Biochemist: The target is the ferritin-like metal-binding protein YciE from Halomonas: MHTIPTTGTPRLLPEELLGLARDHERDELERYRGLAFRFLAFSSATSRLMATLGIECETRLSGLARAARRLGLEAPHIEADTRLTARAVSPPGLIDSLMMARDALSQAMADAAVSRQFYVRLGEFGAASSLGHEFEAIARQKRAELAILSEHCLDRGTASGERRRA

The starting minibinder is: MTKKQREVKELREDVQEAFKGQLVFIAGAFEKLAKLMKELKASGEPGAKAKLKQAEKIRKNLKEFEKDTHADHKAKMKIVRKLEREA

Co-folded model of the target and the binder:
């Protein structure tokens, strides 16, 4: 689910909102871990950035679990499961060309923008005040992360010097 | 426990959980790489040697990444301990 429809669902239960956020963040974690692995030989700086964005997903998952406990919504533990790593390596190949790198980064920026919009929508659907504020805070984090990712892509172009003949 | 003390305790928990998650990822990446290298050695296909050299480069970079992960965690725990002294 990339977006939450604004029609036909006037109100979502807190456990539904937390479940959507948890599932989304697990997908995001898997995506960033995959990118971190894929960039290991091509660009250590890019690999570290992707791993850092993955760590932020882990932090948000911990916070969501804590929010669930505060509301008395005891969800199953988020497993520290190596299957996520297997999926992250399996379909896309290791990055070994500038073309592959540019395509992967372009997709990462698009996905980060979708993730930000997802949390903006969750904030709109959050009827409980504490969950609304939680999701709004996450949306701000995602906006900042998108900006960092965008600057990284620009710096790579500038730092590499290919775009700069002088 | 004061509000500040609760917030610092939650920060410590978040920092530690993120570190544990990162270690699980790194361990899984080493396992996947080892499995790939074993398959490449057994295959005998054209280009397997070149892919093994790339895999060895990835393993070296992954070891450096693991070292950086520990250093970053140590730095974050320094901040947490400072905040705990203030609380």
């Amino acid at each position: 689910m990339h977006t939450i429809p604004t029609t036909g669902t006037p109100r979502l239960l807190p456990e539904e909102l937390l479940g959507l956020a948890r599932d989304h963040e697990r997908d995001e974690l898997e995506r960033y871990r995959g990118l971190a692995f894929r960039f290991l030989a091509f660009s250590s700086a890019t690999s570290r950035l992707m791993a850092t964005l993955g760590i932020e997903c882990e932090t948000r998952l911990s916070g969501l679990a804590r929010a669930a406990r505060r509301l008395g919504l005891e969800a199953p533990h988020i497993e520290a499961d190596t299957r996520l790593t297997a999926r992250a390596v399996s379909p896309p190949g290791l990055i070994d060309s500038l073309m592959m790198a540019r395509d992967a980064l372009s997709q990462a920026m698009a996905d980060a923008a979708v993730s930000r919009q997802f949390y903006v929508r969750l904030g709109e659907f959050g009827a409980a005040s504490s969950l609304g504020h939680e999701f709004e805070a996450i949306a701000r984090q995602k906006r900042a992360e998108l900006a960092i990712l965008s600057e990284h892509c620009l710096d790579r172009g500038t730092a590499s010097g290919e775009r700069r003949r002088a | 426990m004061t509000k500040k003390q609760r917030e610092v305790k939650e920060l410590r928990e978040d920092v530690q959980e993120a570190f544990k998650g990162q270690l699980v990822f790194i361990a899984g990446a080493f396992e996947k790489l080892a499995k790939l290298m074993k398959e490449l050695k057994a295959s005998g296909e054209p280009g397997a040697k070149a892919k093994l050299k790339q895999a060895e480069k990835i393993r070296k970079n992954l070891k450096e990444f693991e070292k950086d992960t520990h250093a970053d965690h140590k730095a974050k725990m320094k901040i947490v301990r400072k905040l705990e002294r203030e609380a």

Structural biologist: All structures here are models, and the binding effects estimated from them have not been tested by experiment.

Biochemist: What does alanine 18 to arginine do in the binder's first helix?

Structural biologist: Ala18 only grazes the target's Ile55 and Glu58. With arginine, predicted affinity rises sharply. Arg18 lies against target Ile55 and forms a salt bridge with Glu56, so its reach and positive charge probably both help. The binder also shifts, losing the backbone hydrogen bond from its Gly21 to target Arg33 but gaining contacts with target Ala51, Ser62 and Leu94. This becomes the working design.

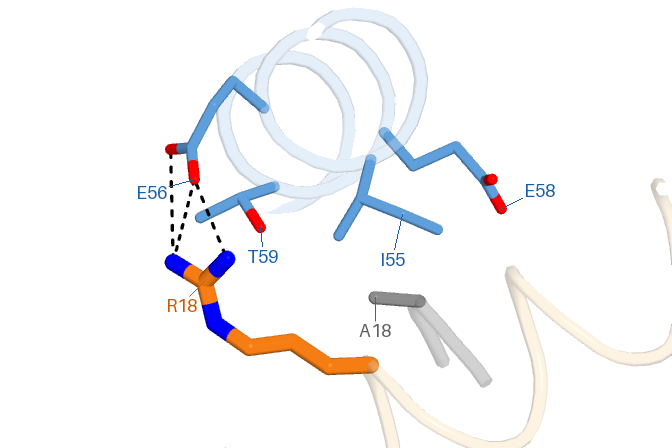
Alanine 18 to arginine beside target Ile55, Glu56, Glu58 and Thr59, with the old side chain gray, the new one orange and target residues blue. Each close-up shows one of several predicted models, with close polar atoms joined by dashes; some don't hold up in repeat predictions, and the text doesn't count them.

Biochemist: And lysine 32 to leucine, farther along that helix?

Structural biologist: Lys32 rests on the target's Phe37. The substitution brings a large rise in predicted affinity and is carried forward. Leu32 keeps that contact and adds target Thr85 and Ala86, while the binder's Phe25 now reaches Phe37 too. A nonpolar side chain probably suits this aromatic surface better than lysine, whose charge is costly to shield from water.

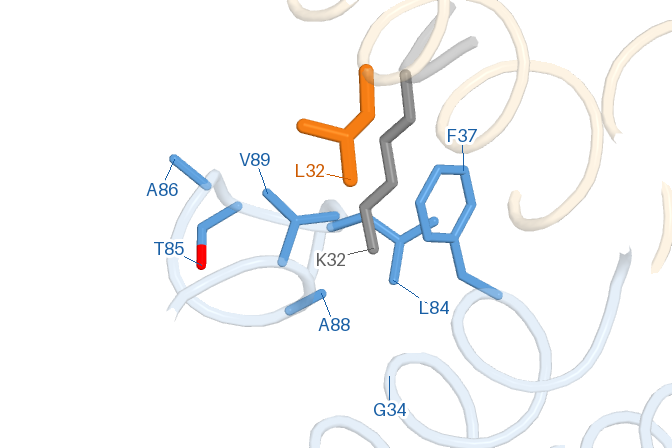
Lysine 32 to leucine near target Phe37, Thr85 and Ala86.

Biochemist: What about leucine 32 to histidine?

Structural biologist: Leu32 sits among the target's Phe37, Thr85 and Ala86. Predicted affinity falls steeply, so leucine stays. His32 still meets target Phe37, and it touches Val89 and hydrogen bonds to that residue's backbone. The bond apparently cannot make up for putting a more polar group on a hydrophobic patch.

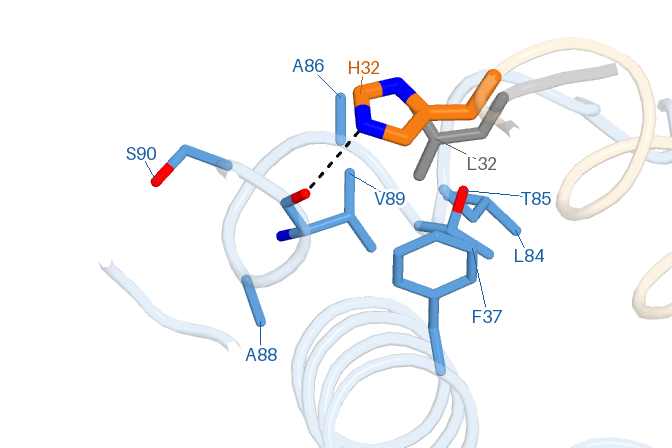
Leucine 32 to histidine near target Phe37, Thr85, Ala86 and Val89.

Biochemist: Suppose phenylalanine 25 to tyrosine comes with isoleucine 58 to alanine.

Structural biologist: Phe25, in the first helix, contacts the target's Arg33, Ala36, Phe37, Ala51 and Leu84. Ile58, in the second, contacts target Leu40, Ala41 and Leu94. Predicted affinity rises, and both substitutions enter the working design.

Tyr25 sits against target Arg33, Ala36 and Ala51 and hydrogen bonds to the backbone of Ala36 and Phe37. Ala58 keeps isoleucine's partners with less bulk. Among other adjustments, the binder's Gly21 regains its bond to target Arg33. Either the new hydrogen bonds or an easier fit at 58 could explain the gain, and this design cannot separate them.

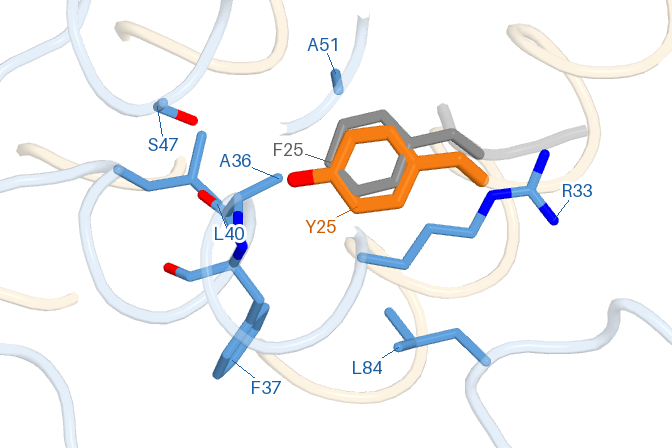
Phenylalanine 25 to tyrosine among target Arg33, Ala36, Phe37 and Ala51.

Biochemist: How does glutamine 22 to alanine fare together with tyrosine 25 to phenylalanine?

Structural biologist: Gln22, in the first helix, leans on the target's Ala51 and Ile55, and Tyr25 makes those bonds to the target backbone. Predicted affinity is about level, and the working design stands. Ala22 scarcely reaches Ile55, Phe25 keeps the packing without the hydrogen bonds, and the binder's Gly21 bond disappears. None of the lost contacts looks essential.

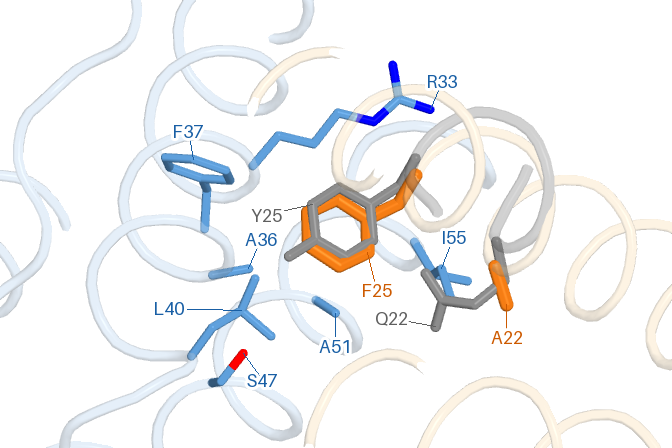
Tyrosine 25 to phenylalanine and glutamine 22 to alanine, with target Arg33, Ala36, Ala51 and Ile55.

Biochemist: What happens with leucine 36 to serine?

Structural biologist: Leu36, late in the first helix, touches the target loop residues Pro91 and Leu94. There is little change in predicted affinity, and leucine is retained. Ser36 keeps only Pro91, while the binder's Asp68 picks up a contact with target Arg48. A large hydrophobic side chain seems optional here.

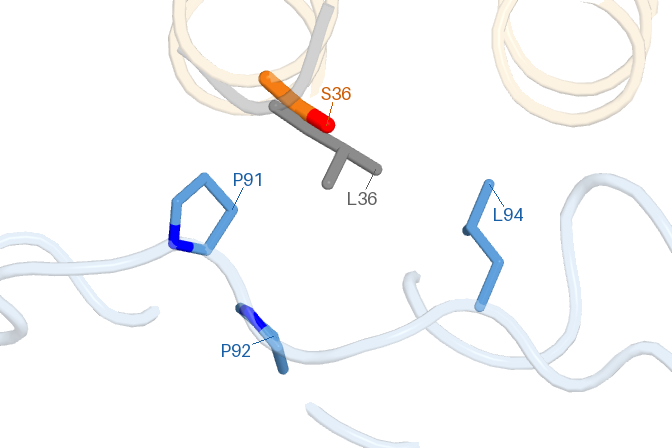
Leucine 36 to serine beside target Pro91, Pro92 and Leu94.

Biochemist: And tyrosine 25 to phenylalanine alone?

Structural biologist: Tyr25 lies against the target's Arg33, Ala36 and Ala51 and bonds to the backbone of Ala36 and Phe37. Predicted affinity holds steady. Phe25 preserves the packing, so the hydroxyl appears to add little, perhaps because it trades bonds to water for bonds to protein. That points to isoleucine 58 to alanine as the likely source of the earlier paired gain. The working design still carries tyrosine.

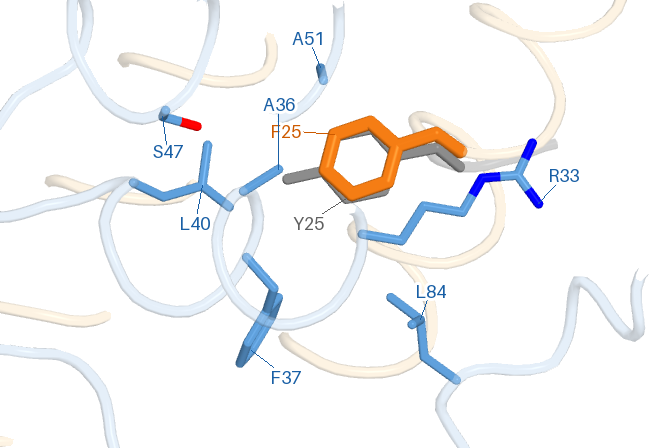
Tyrosine 25 to phenylalanine among target Arg33, Ala36, Phe37 and Ala51.

Biochemist: What of lysine 35 to leucine with glutamate 64 to aspartate?

Structural biologist: Lys35, in the first helix, rests on target Pro91, and Glu64, in the second, just brushes target Arg48. The pair leaves predicted affinity much as it is and is not adopted. Leu35 and Asp64 make only glancing contact with those same partners, which suggests that both positions are peripheral.

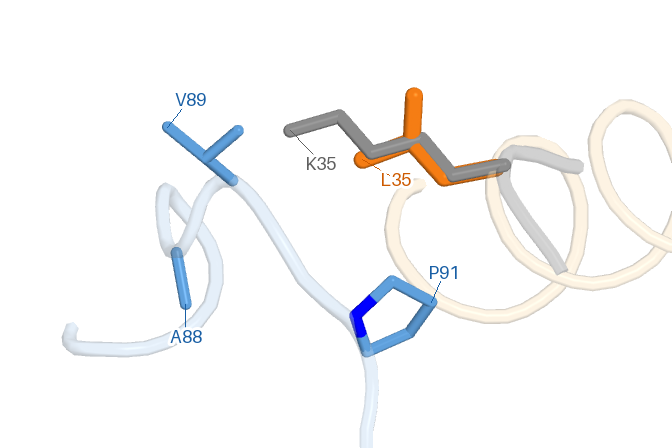
Lysine 35 to leucine near target Ala88, Val89 and Pro91.

Biochemist: What does glutamate 31 to asparagine do?

Structural biologist: Glu31, in the first helix, has no lasting contact with the target. Predicted affinity hardly moves, so glutamate stays. Asn31 finds no steady partner either, which is probably why removing the charge matters so little.

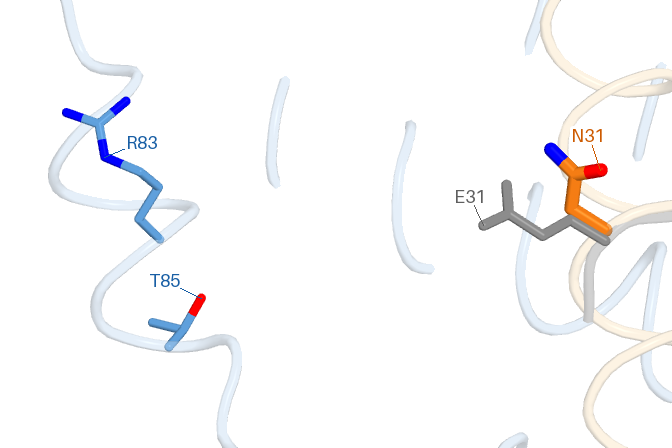
Glutamate 31 to asparagine, with target Arg83 and Thr85.

Biochemist: How about glutamine 22 to alanine by itself?

Structural biologist: Gln22 contacts the target's Ala51 and Ile55. Shortening it has no clear effect on predicted affinity, and the working design is unchanged. Ala22 merely skims Ile55, so glutamine's packing seems to contribute little.

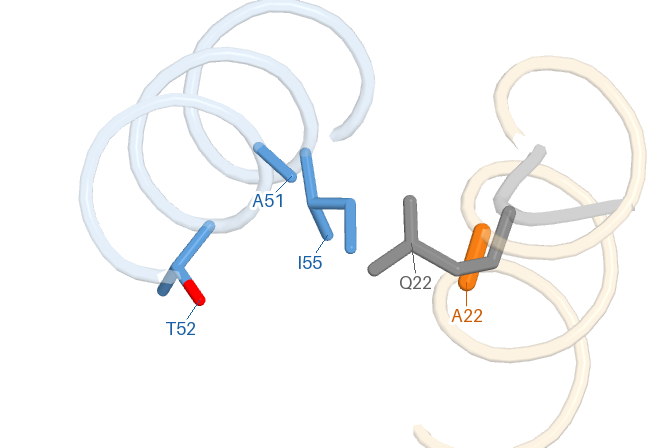
Glutamine 22 to alanine beside target Ala51, Thr52 and Ile55.

Biochemist: And lysine 35 to leucine on its own?

Structural biologist: Lys35 lies against the target's Pro91. Predicted affinity stays about the same, and lysine remains. In this model Leu35 also settles on Pro91. The hydrocarbon part of lysine may already supply what that contact needs, so a swap that helps at binder position 32 need not help one turn away.

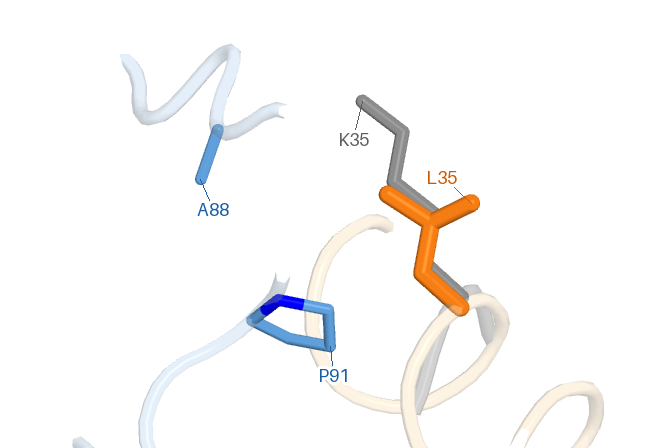
Lysine 35 to leucine beside target Ala88 and Pro91.

Biochemist: What follows from aspartate 14 to leucine plus glutamate 39 to alanine?

Structural biologist: Both are in the first helix. In the working design, Asp14 grazes target Thr59 and Glu39 rests on target Pro91. Predicted affinity is essentially unchanged, and neither substitution is kept. Leu14 still only grazes Thr59, Ala39 has no steady partner, and the binder's Lys35 leaves Pro91 as well. These outlying contacts look dispensable.

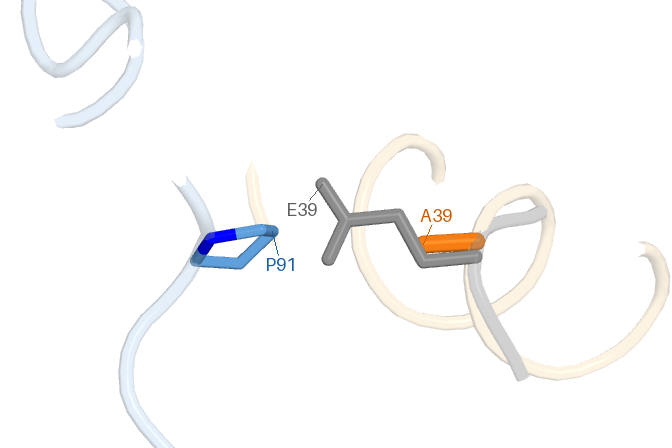
Glutamate 39 to alanine near target Pro91.

Biochemist: In the second helix, what does glutamine 54 to valine do?

Structural biologist: Gln54 touches the target's Ala41 and Asp96. The design roughly matches the working design in predicted affinity and does not replace it. Val54 contacts target Leu94 and Asp96, while some contacts elsewhere lapse, including a hydrogen bond from the binder's Lys57 to the backbone of target Ala41. The changes may offset one another, or each may be minor.

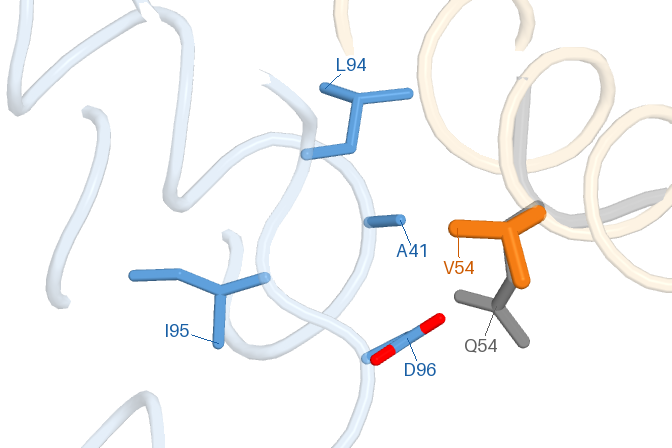
Glutamine 54 to valine among target Ala41, Leu94, Ile95 and Asp96.

Biochemist: And glutamine 54 to phenylalanine with asparagine 61 to tyrosine?

Structural biologist: Gln54 meets target Ala41 and Asp96, while Asn61, in the same helix, touches target Ser44 and hydrogen bonds to the backbone of Leu40. No real shift in predicted affinity results, so the pair is set aside. Phe54 adds target Phe42, Leu94 and Ile95. Tyr61 keeps Ser44, but both it and the binder's Lys57 lack the bonds to the target backbone. Broader packing might be balancing lost hydrogen bonds, though neither substitution is isolated.

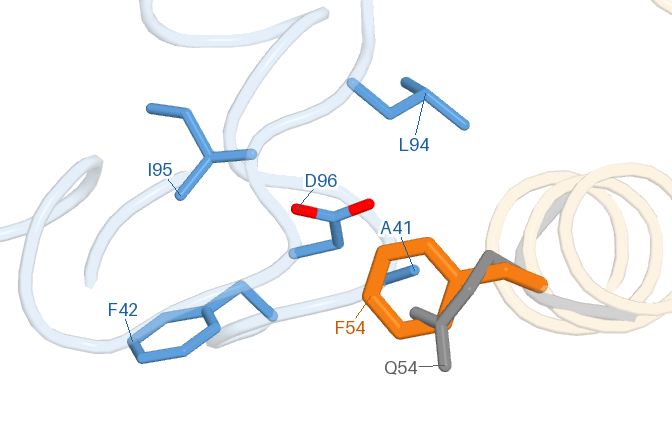
Glutamine 54 to phenylalanine among target Ala41, Phe42, Leu94, Ile95 and Asp96.

Biochemist: What about leucine 32 to phenylalanine with leucine 36 to isoleucine?

Structural biologist: Leu32 now contacts the target's Phe37 and Pro91, and Leu36 its Pro91 and Leu94. Predicted affinity remains comparable, and both leucines stay. Phe32 spreads farther, onto target Leu84, Val89 and Pro92, and Ile36 meets Phe37 and Pro91. This fits a preference for hydrophobic character at binder position 32, although the contacts don't explain why the wider coverage brings no gain.

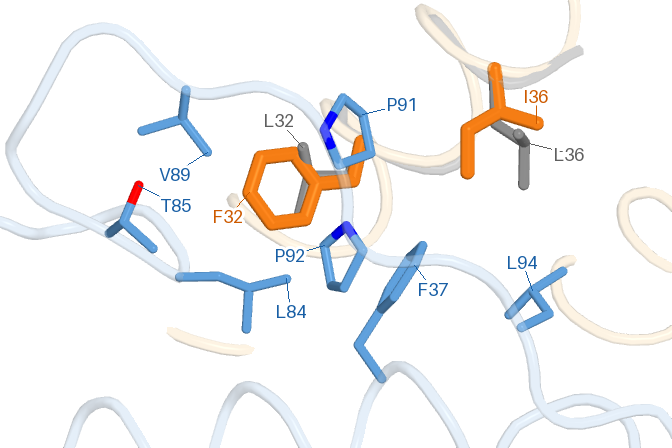
Leucine 32 to phenylalanine and leucine 36 to isoleucine, with target Phe37, Leu84, Val89, Pro91 and Leu94.

Biochemist: How does glutamine 22 to methionine fare with glutamate 39 to alanine?

Structural biologist: Gln22 sits on target Ala51 and Ile55, and Glu39 on target Pro91. Predicted affinity neither rises nor falls appreciably, and the pair is not carried forward. Met22 has the same partners as glutamine, and Ala39 makes no lasting contact. Both positions appear tolerant.

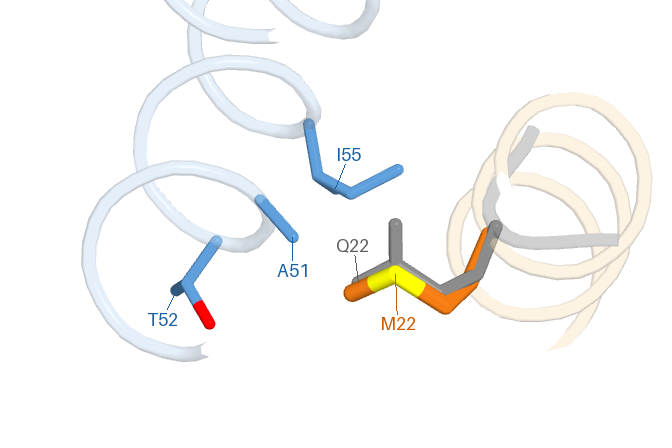
Glutamine 22 to methionine beside target Ala51, Thr52 and Ile55.

Biochemist: Which design is best overall?

Structural biologist: It is the working design, carrying alanine 18 to arginine, phenylalanine 25 to tyrosine, lysine 32 to leucine and isoleucine 58 to alanine. Its predicted affinity is far above that of the start, and its interface is modeled with confidence. Its sequence is: MTKKQREVKELREDVQERFKGQLVYIAGAFELLAKLMKELKASGEPGAKAKLKQAEKARKNLKEFEKDTHADHKAKMKIVRKLEREA

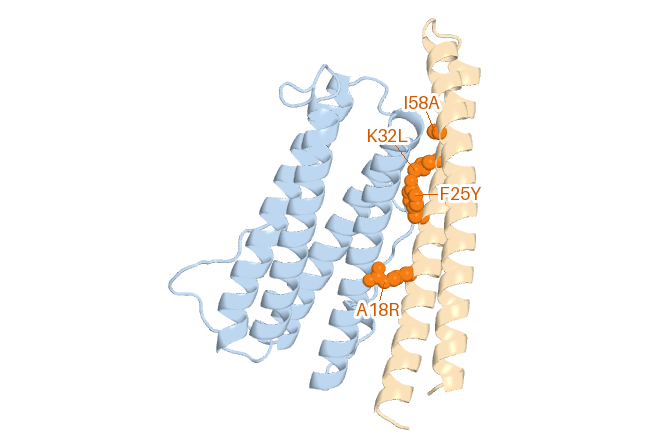
The whole final complex, with the target pale blue, the binder pale orange and side chains that differ from the start as orange spheres.

Biochemist: So what does this target want from a binder?

Structural biologist: The predictions most clearly favor a long, positive side chain at binder position 18, where arginine reaches target Ile55, Glu56 and Thr59, and a hydrophobic one such as leucine at 32, against target Phe37. They also appear to favor a small residue at 58, facing target Leu40, Ala41 and Leu94. At 25, phenylalanine and tyrosine serve about equally against target Arg33, Ala36 and Ala51.

The binder's Leu33, Leu62 and Phe65 add packing in the model, and its Asp68 forms a salt bridge with target Arg48, but no substitution tests them. Binder positions 14, 22, 31, 35, 36, 39, 54, 61 and 64 tolerate the changes tried, some only as pairs, without benefit. The predictions argue against lysine or histidine at 32, alanine at 18 and probably the bulk of isoleucine at 58, and against assuming that an extra contact or hydrogen bond means tighter binding.